Mutations in a nanobody against an archaeal TRASH domain-containing protein

The starting design is a nanobody (VHH) that sits with all three CDRs and part of its framework against several loops and a neighbouring helix of an archaeal TRASH domain-containing protein. All structures and binding effects described here are inferred by computation, not observed in experiments. Residues are numbered sequentially along each chain, without an antibody numbering scheme.

Target sequence, possibly one domain of the protein: MKRNYDGCALCDATWGDYWREVEGERMFFCCSICADAFENMVKRVKKETGWGKIDSISIEGNYSRGRDCVATNGKEKVEFFFRHEDGIITEFRVKNQGTKPVP

Starting nanobody: QVQLQESGGGLVQAGGSLRLSCTTSGLTSNIIELSWFRQAPGEEREFVGAINAFNGKTDYADSVKGRFTISRDNAKNTFYLQMNSLKTEDTAVYYCAAIVFHRGGGGRFKDYWGQGTQVTVSS

Predicted structure:
């Protein structure tokens, strides 16, 4: 699972030095809050979809509004929304789920 | 601490324009996001828009998209909400907010808010 960002995988901040393994990939985060939020979001996606792995996640939006996301496992995709406070998921909604061709 | 002060509110005719300012002071290097919210009487506070502190990416609520624009002047520690094509339903108290990362105590995000400025749109 990968995001190609210059900076934190969740908020784009360029400071910090937090690295976590998420879905077998080493990912950069600005802080433990964003790392925790991302990991908890991944866990929730797996719970809601039943997927064993996630190949990629695209994330739009921000902390204030919440985030609109698309995840894929290579065969399927799920569109969802989430918010967090200090890394704890406070809102999670699946918006759409279907088949996605591998890019 | 981060302090925020809004200015520029007032009375304006429908179809008109108004620019709000939010001046930030204090520990501004730890700001991750700057945003505008609004609240009409008897309603919940509503997200209007935000600007990312690192790359300047903006986001807007659907109700204002295409009419409102957020911009930032880092030299003045000020960000703005340009409101065009105003409607009577835009009447509200407008708040600016900053999300600040505090590293101490294991790290946390903290919201800082201005006092609010009234915008009234008459027909």
């Amino acid at each position: 699972m990968k995001r190609n960002y210059d900076g934190c995988a969740l908020c784009d901040a360029t400071w910090g030095d937090y690295w976590r393994e998420v879905e077998g990939e080493r990912m950069f985060f600005c802080c433990s809050i964003c790392a925790d939020a991302f990991e908890n979001m991944v866990k929730r996606v797996k719970k809601e979809t039943g997927w064993g792995k996630i190949d990629s996640i695209s994330i739009e939006g921000n902390y204030s509004r919440g985030r609109d996301c698309v995840a894929t496992n290579g065969k399927e995709k799920v569109e969802f929304f989430f918010r967090h406070e200090d890394g704890i998921i406070t809102e999670f909604r699946v918006k759409n789920q279907g088949t996605k061709p591998v890019p | 601490q981060v302090q925020l002060q809004e200015s520029g509110g007032g009375l304006v005719q429908a179809g008109g324009s108004l620019r709000l300012s939010c001046t930030t002071s204090g520990l501004t290097s730890n700001i991750i996001e700057l945003s505008w919210f609004r609240q009409a009487p008897g309603e919940e506070r509503e997200f209007v828009g935000a600007i990312n502190a690192f790359n300047g990416k903006t986001d807007y609520a659907d109700s204002v998209k295409g009419r409102f624009t957020i911009s930032r002047d880092n030299a003045k520690n000020t960000f703005y909400l340009q409101m065009n094509s105003l409607k009577t339903e835009d009447t509200a108290v407008y708040y600016c907010a900053a999300i600040v990362f505090h590293r101490g105590g294991g790290g946390r995000f903290k919201d800082y808010w201005g006092q609010g400025t009234q915008v009234t749109v008459s027909s």

In CDR1, Ile32 rests on target Trp15, and Glu33 hydrogen-bonds to the target's Tyr63–Ser64 loop segment, which framework Phe37 and Phe47 also touch. CDR2 lies along target Cys11–Trp15 and forms salt bridges from Lys57 to target Glu60 and from Asp59 to target Arg65. In CDR3, Ile99, Phe101 and Phe109 cover a largely hydrophobic surface that includes target Trp15, Cys31, Ile33, Cys34 and Tyr63. Each trial mutates the baseline, meaning the best design so far, and is compared with it.

Trial 1. One would expect the variant combining Ser29→Gly and Asn30→His in CDR1 with Asn52→Asp in CDR2 to bind more weakly than the baseline. His30 gains packing on target Trp15, but Gly29 loses a marginal contact there, and Asp52 gives up the hydrogen bond to the target's Cys11 backbone. Binder Glu33 also stops packing on target Tyr63, as do Phe37 and Phe47 on target Ser64. These losses may outweigh the gain, though no single mutation can be blamed.

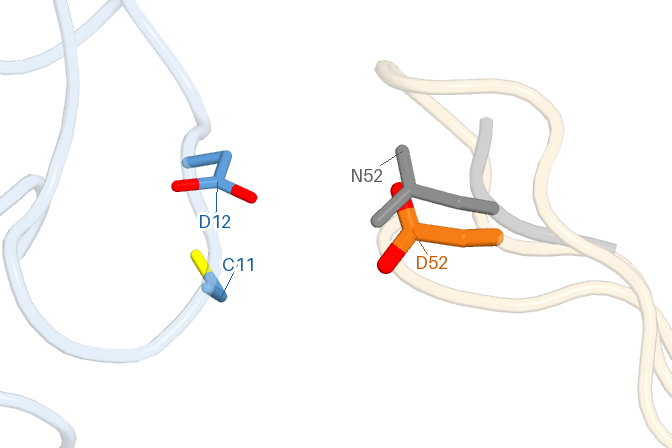
Asn52→Asp beside target Cys11 and Asp12, with the old side chain gray, the new one orange and target residues blue. In every panel, a dashed line is a polar contact in that particular model; some don't hold up in repeat predictions, and the text doesn't count them.

Trial 2. Asn30→Asp, in CDR1, is predicted to be probably neutral. Both side chains only graze target Trp15, so the added charge apparently has little to gain or disturb. The starting design remains the baseline.

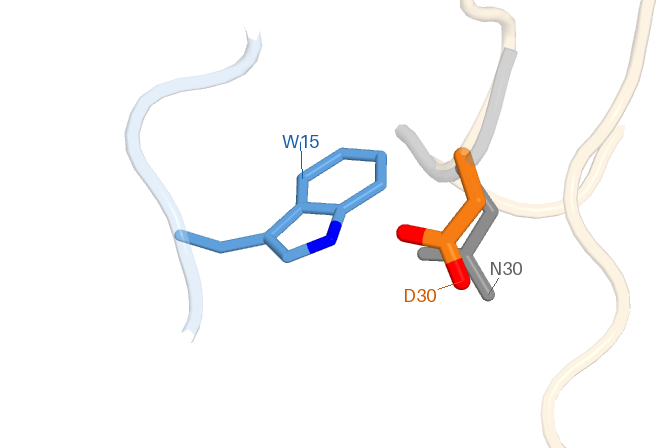
Asn30→Asp near target Trp15.

Trial 3. Asp59→Thr, in CDR2, seems to leave predicted affinity intact. Aspartate hydrogen-bonds to target Asn62 and pairs with target Arg65, whereas threonine merely brushes these residues and Gly61. Binder Glu33 picks up a hydrogen bond to target Asn62, which may compensate. The salt bridge appears dispensable, but the mutation is not retained.

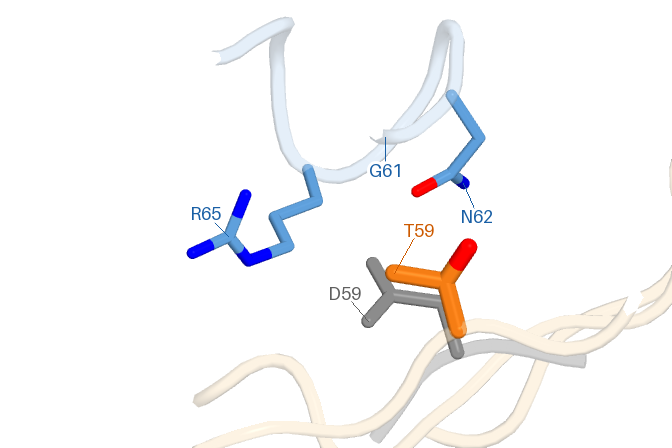
Asp59→Thr with target Gly61, Asn62 and Arg65.

Trial 4. The Gly107→Glu variant, altered in CDR3, is expected to bind more tightly than the baseline. Glycine hardly reaches target Ile33. Glutamate packs against it and hydrogen-bonds to both the backbone and the side chain of target Ser32. A carboxylate suits the exposed donors near the start of a helix, which plausibly explains the gain. Glu107 joins the baseline.

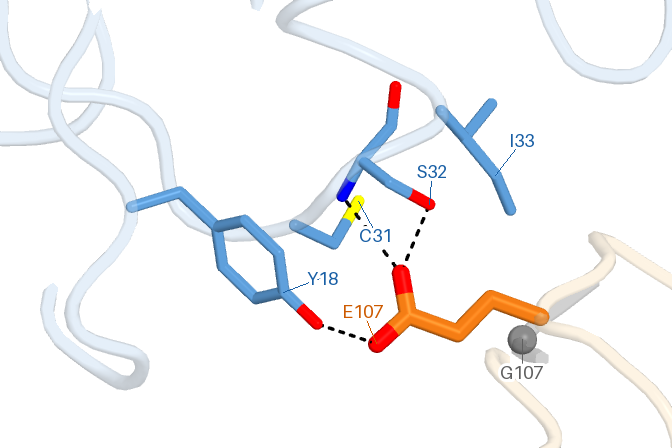
Gly107→Glu with target Tyr18, Cys31, Ser32 and Ile33.

Trial 5. For Ala50→Leu, in CDR2, the prediction is probably no change in binding. Alanine has only a faint contact with target Asn62, while leucine packs on Asn62 and Arg65. However, binder Phe37 and Phe47 lose their packing on target Ser64, and Asn52 loses its bond to target Cys11. The extra bulk appears to trade one set of contacts for another, and Ala50 stays.

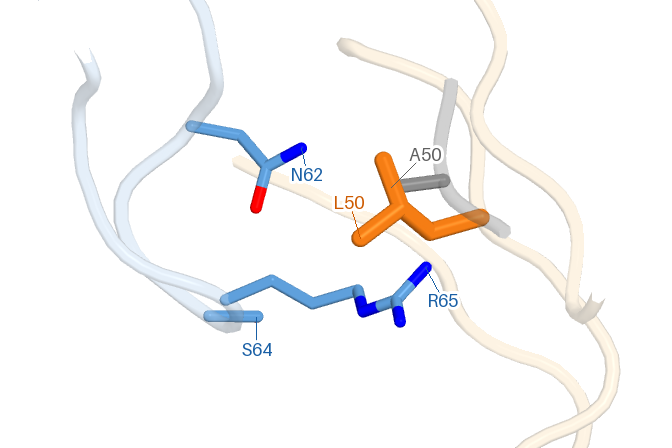
Ala50→Leu with target Asn62, Ser64 and Arg65.

Trial 6. Together, Ile31→His in CDR1, Asn52→Ser in CDR2 and Arg108→Trp in CDR3 seem to diminish predicted affinity. His31 loses a slight contact with target Trp15, and Trp108 stays as peripheral to target Ile33 and Asp86 as arginine is. The shorter Ser52 makes no bond to target Cys11, and binder Asn55 loses its bond to target Asp12. A loosened CDR2 is a possible cause, but the mutations are not tested separately.

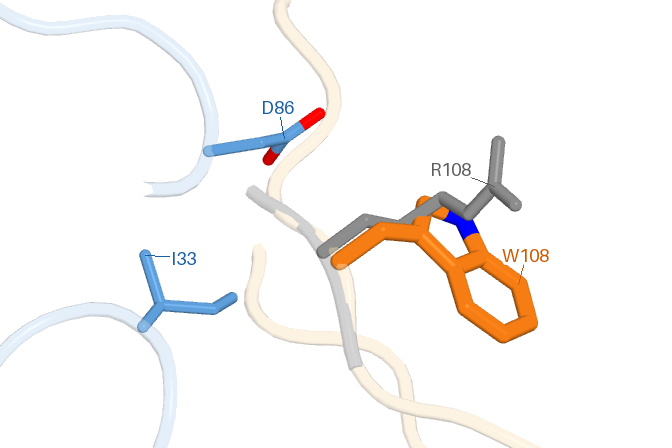
Arg108→Trp near target Ile33 and Asp86.

Trial 7. One would expect the CDR3 combination of Gly104→Tyr, Gly106→Tyr and Glu107→Gly to bind less tightly than the baseline. Position 104 makes no lasting target contact with either residue. Tyr106 newly packs on target Ser32 and hydrogen-bonds to Ser32 and Asp36, while Gly107 forfeits the glutamate's hold on Ser32 and Ile33. The tyrosines apparently fail to make up for that loss, although their own effects are unresolved.

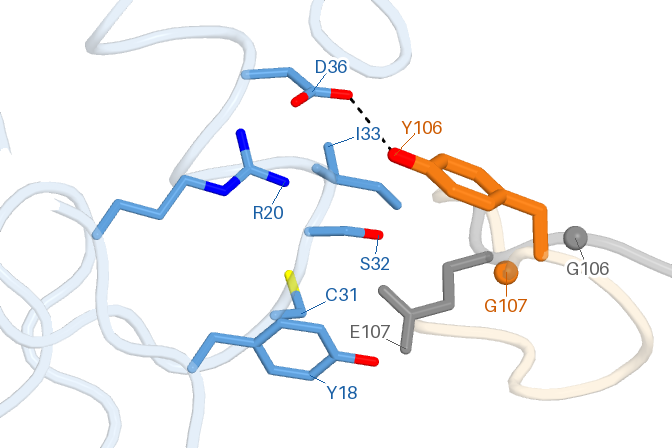
Glu107→Gly and Gly106→Tyr with target residues including Ser32, Ile33 and Asp36.

Trial 8. Ile99→Val, Arg108→His and Asp111→Lys, all in CDR3, are predicted to give what is probably a better binder. Val99 preserves the packing on target Tyr63, and His108, like arginine, only skims target Ile33 and Asp86. Asp111 has just a glancing contact with target Tyr63, whereas the longer Lys111 hydrogen-bonds to target Ser64. That bond is the most visible change, but the credit belongs to the set, and all three mutations are carried forward.

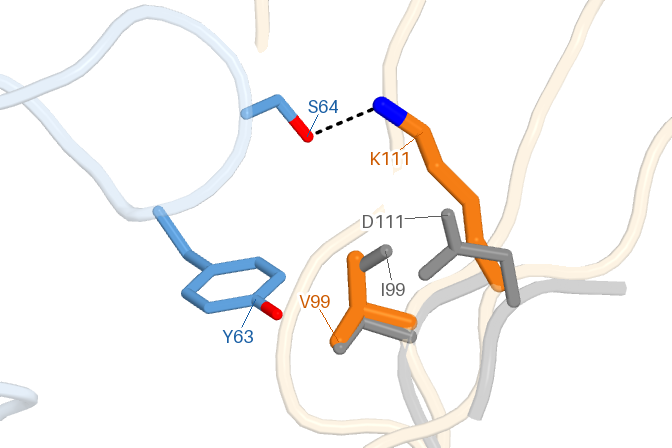
Ile99→Val and Asp111→Lys with target Tyr63 and Ser64.

Trial 9. Lys110→Tyr, in CDR3, appears to leave computed affinity unchanged. Neither residue engages the target consistently, which fits a position outside the interface. Binder His108 gains packing and a hydrogen bond with target Asp86, to no evident benefit. The baseline keeps Lys110.

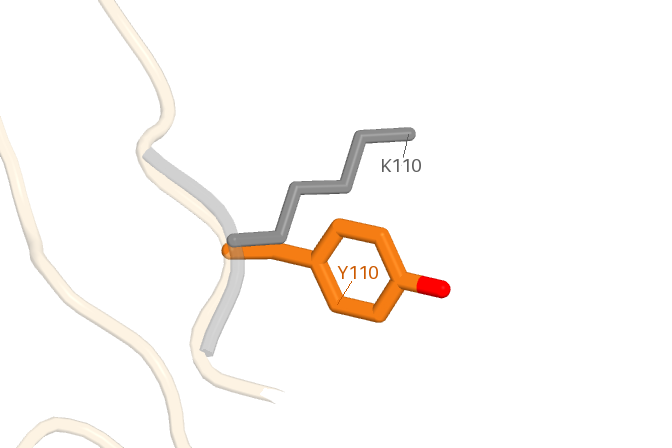
Lys110→Tyr, with no target residue close enough to be drawn.

Trial 10. The Phe109→Pro variant, altered in CDR3, would be expected to bind far more weakly than the baseline. Phenylalanine packs against target Cys31, Ile33, Cys34 and Tyr63, and its backbone hydrogen-bonds to target Asp86. The variant cannot be placed reliably on the target, so its contacts are unknown. Proline removes the aromatic ring and the backbone NH and also constrains the loop, any of which could contribute.

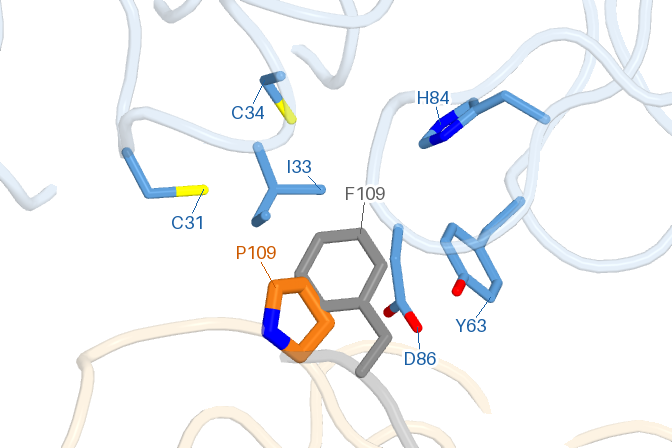
Phe109→Pro with target Cys31, Ile33, Cys34, Tyr63, His84 and Asp86.

Trial 11. Ser35→Trp in CDR1, Ala50→Pro in CDR2 and Phe109→Asp in CDR3 are predicted to yield what is probably a much worse binder. In the baseline, Ser35 and Ala50 lightly touch target Ser64 and Asn62, respectively, and Phe109 covers the hydrophobic patch. No dependable binding arrangement emerges for the variant. A charge on that patch is a plausible liability, but so are the added bulk at 35 and the proline at 50.

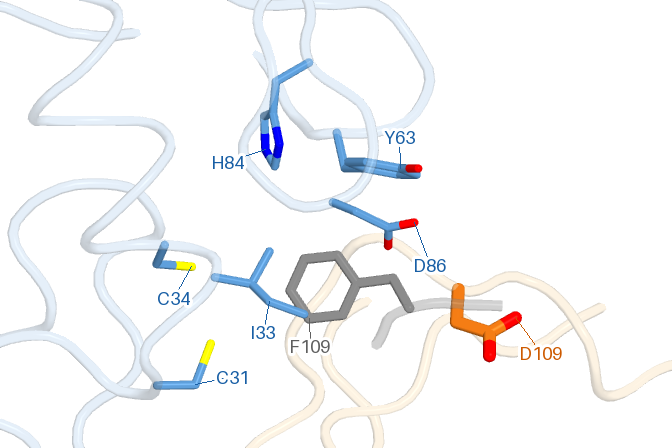
Phe109→Asp with target Cys31, Ile33, Cys34, Tyr63, His84 and Asp86.

Trial 12. Phe109→Asn seems to lower predicted affinity. Asparagine keeps the backbone hydrogen bond to target Asp86 but loses the packing on target Cys31, Ile33, Cys34 and Tyr63. A new bond from binder Ser35 to target Ser64 does not offset this. The phenyl ring therefore appears to matter in its own right, and Phe109 stays.

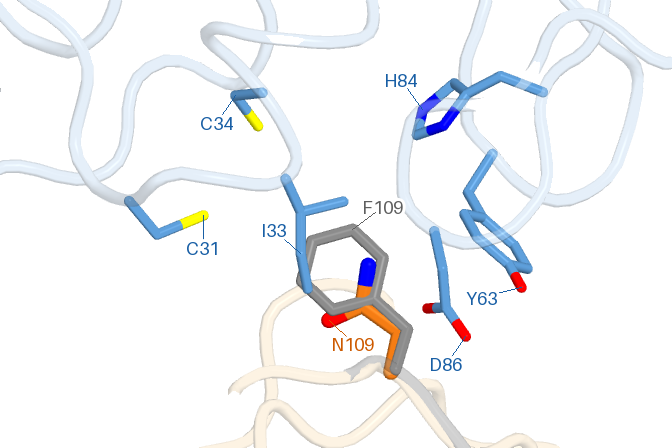
Phe109→Asn with target Cys31, Ile33, Cys34, Tyr63, His84 and Asp86.

Trial 13. One would expect the Glu33→Trp variant, altered in CDR1, to bind much more weakly than the baseline. Glutamate lies against target Asn62 and Tyr63 and hydrogen-bonds to the backbone of Tyr63 and Ser64 and to the Ser64 hydroxyl. With tryptophan, the model settles on no trustworthy complex. The bulky indole cannot accept those bonds and may also crowd the target loop.

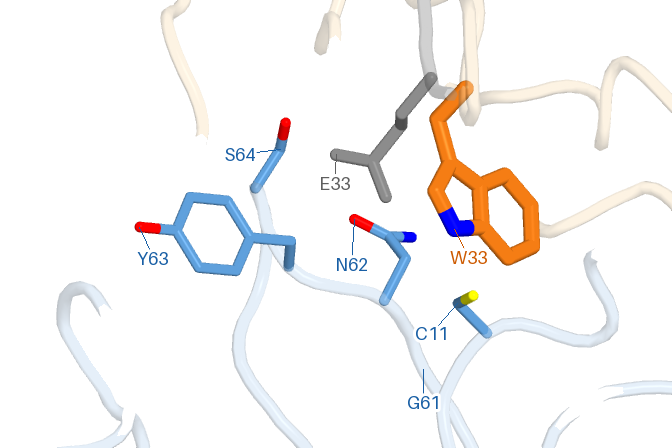
Glu33→Trp with target Cys11, Gly61, Asn62, Tyr63 and Ser64.

Trial 14. Glu107→Gly, made alone, is predicted to give a probably weaker binder. The hydrogen bonds to target Ser32 disappear, and both position 107 and binder Phe101 stop packing on target Ile33. New bonds from binder Ser35 to target Ser64 and from Asn52 to target Asp12 do not compensate. This mirrors trial 4 and supports a contribution from Glu107 itself, which is kept.

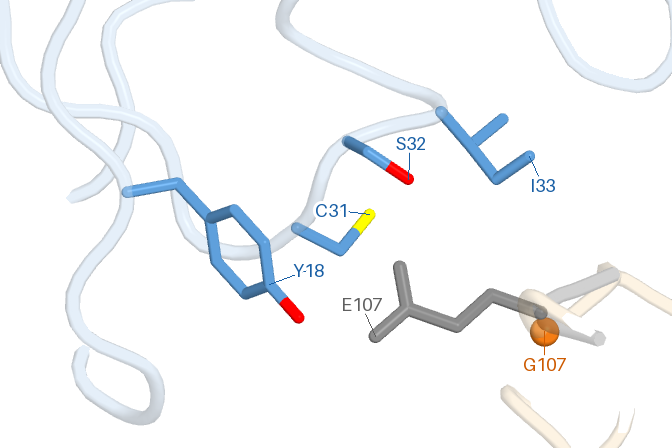
Glu107→Gly with target Tyr18, Cys31, Ser32 and Ile33.

Trial 15. Ile32→Met, in CDR1, seems to enhance predicted affinity. Isoleucine packs on target Trp15; methionine keeps that contact and also reaches target Cys11. Its longer, unbranched side chain probably fits this nonpolar spot more fully. Met32 enters the baseline.

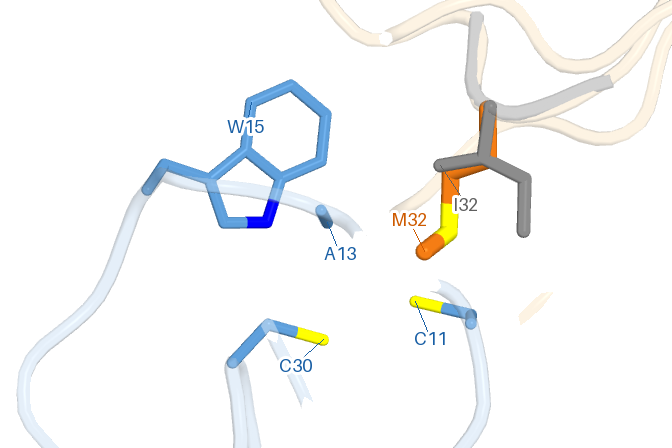
Ile32→Met with target Cys11, Ala13, Trp15 and Cys30.

Trial 16. The Phe109→Trp variant is expected to bind more weakly than the baseline. Tryptophan retains the packing on target Cys31, Ile33, Cys34 and Tyr63 and the backbone bond to Asp86, losing only a contact with target His84. So small a difference does not clearly explain the result, though the larger ring may fit less comfortably. Phe109 is retained.

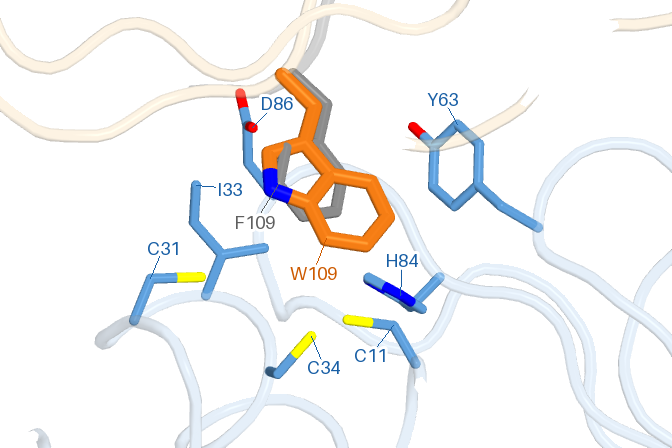
Phe109→Trp with target residues including Cys31, Ile33, Cys34, Tyr63, His84 and Asp86.

The best design is that of trial 15, carrying Ile32→Met, Ile99→Val, Gly107→Glu, Arg108→His and Asp111→Lys. It is predicted to bind far better than the starting design, with moderate confidence in the modelled interface.

Final nanobody: QVQLQESGGGLVQAGGSLRLSCTTSGLTSNIMELSWFRQAPGEEREFVGAINAFNGKTDYADSVKGRFTISRDNAKNTFYLQMNSLKTEDTAVYYCAAVVFHRGGGEHFKKYWGQGTQVTVSS

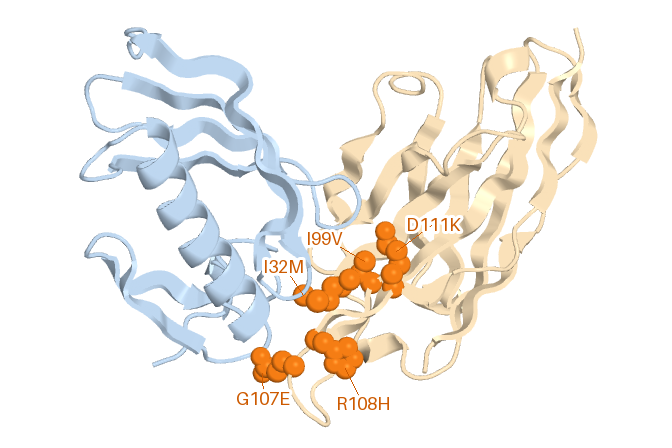
The final complex, with the target pale blue, the binder pale orange and side chains that differ from the start as orange spheres.

Against this target, the predictions favor hydrophobic packing flanked by hydrogen-bonding glutamates. Binder position 109 does best with phenylalanine on target Cys31, Ile33, Cys34 and Tyr63, and position 32 prefers methionine to isoleucine against target Cys11 and Trp15. Glu33 supplies acceptors for the target's Tyr63–Ser64 segment, and Glu107 does the same for target Ser32. Val99, His108 and Lys111 are favored as a group. Binder Phe54 and Phe101 pack on target Trp15 but remain untested.

The substitutions tried singly at binder positions 30, 50, 59 and 110 make little predicted difference, even where they add contacts. The predictions argue against proline, asparagine or tryptophan at 109, tryptophan at 33 and glycine at 107, and more tentatively against aspartate at 109 or replacing Asn52, both tried only alongside other mutations.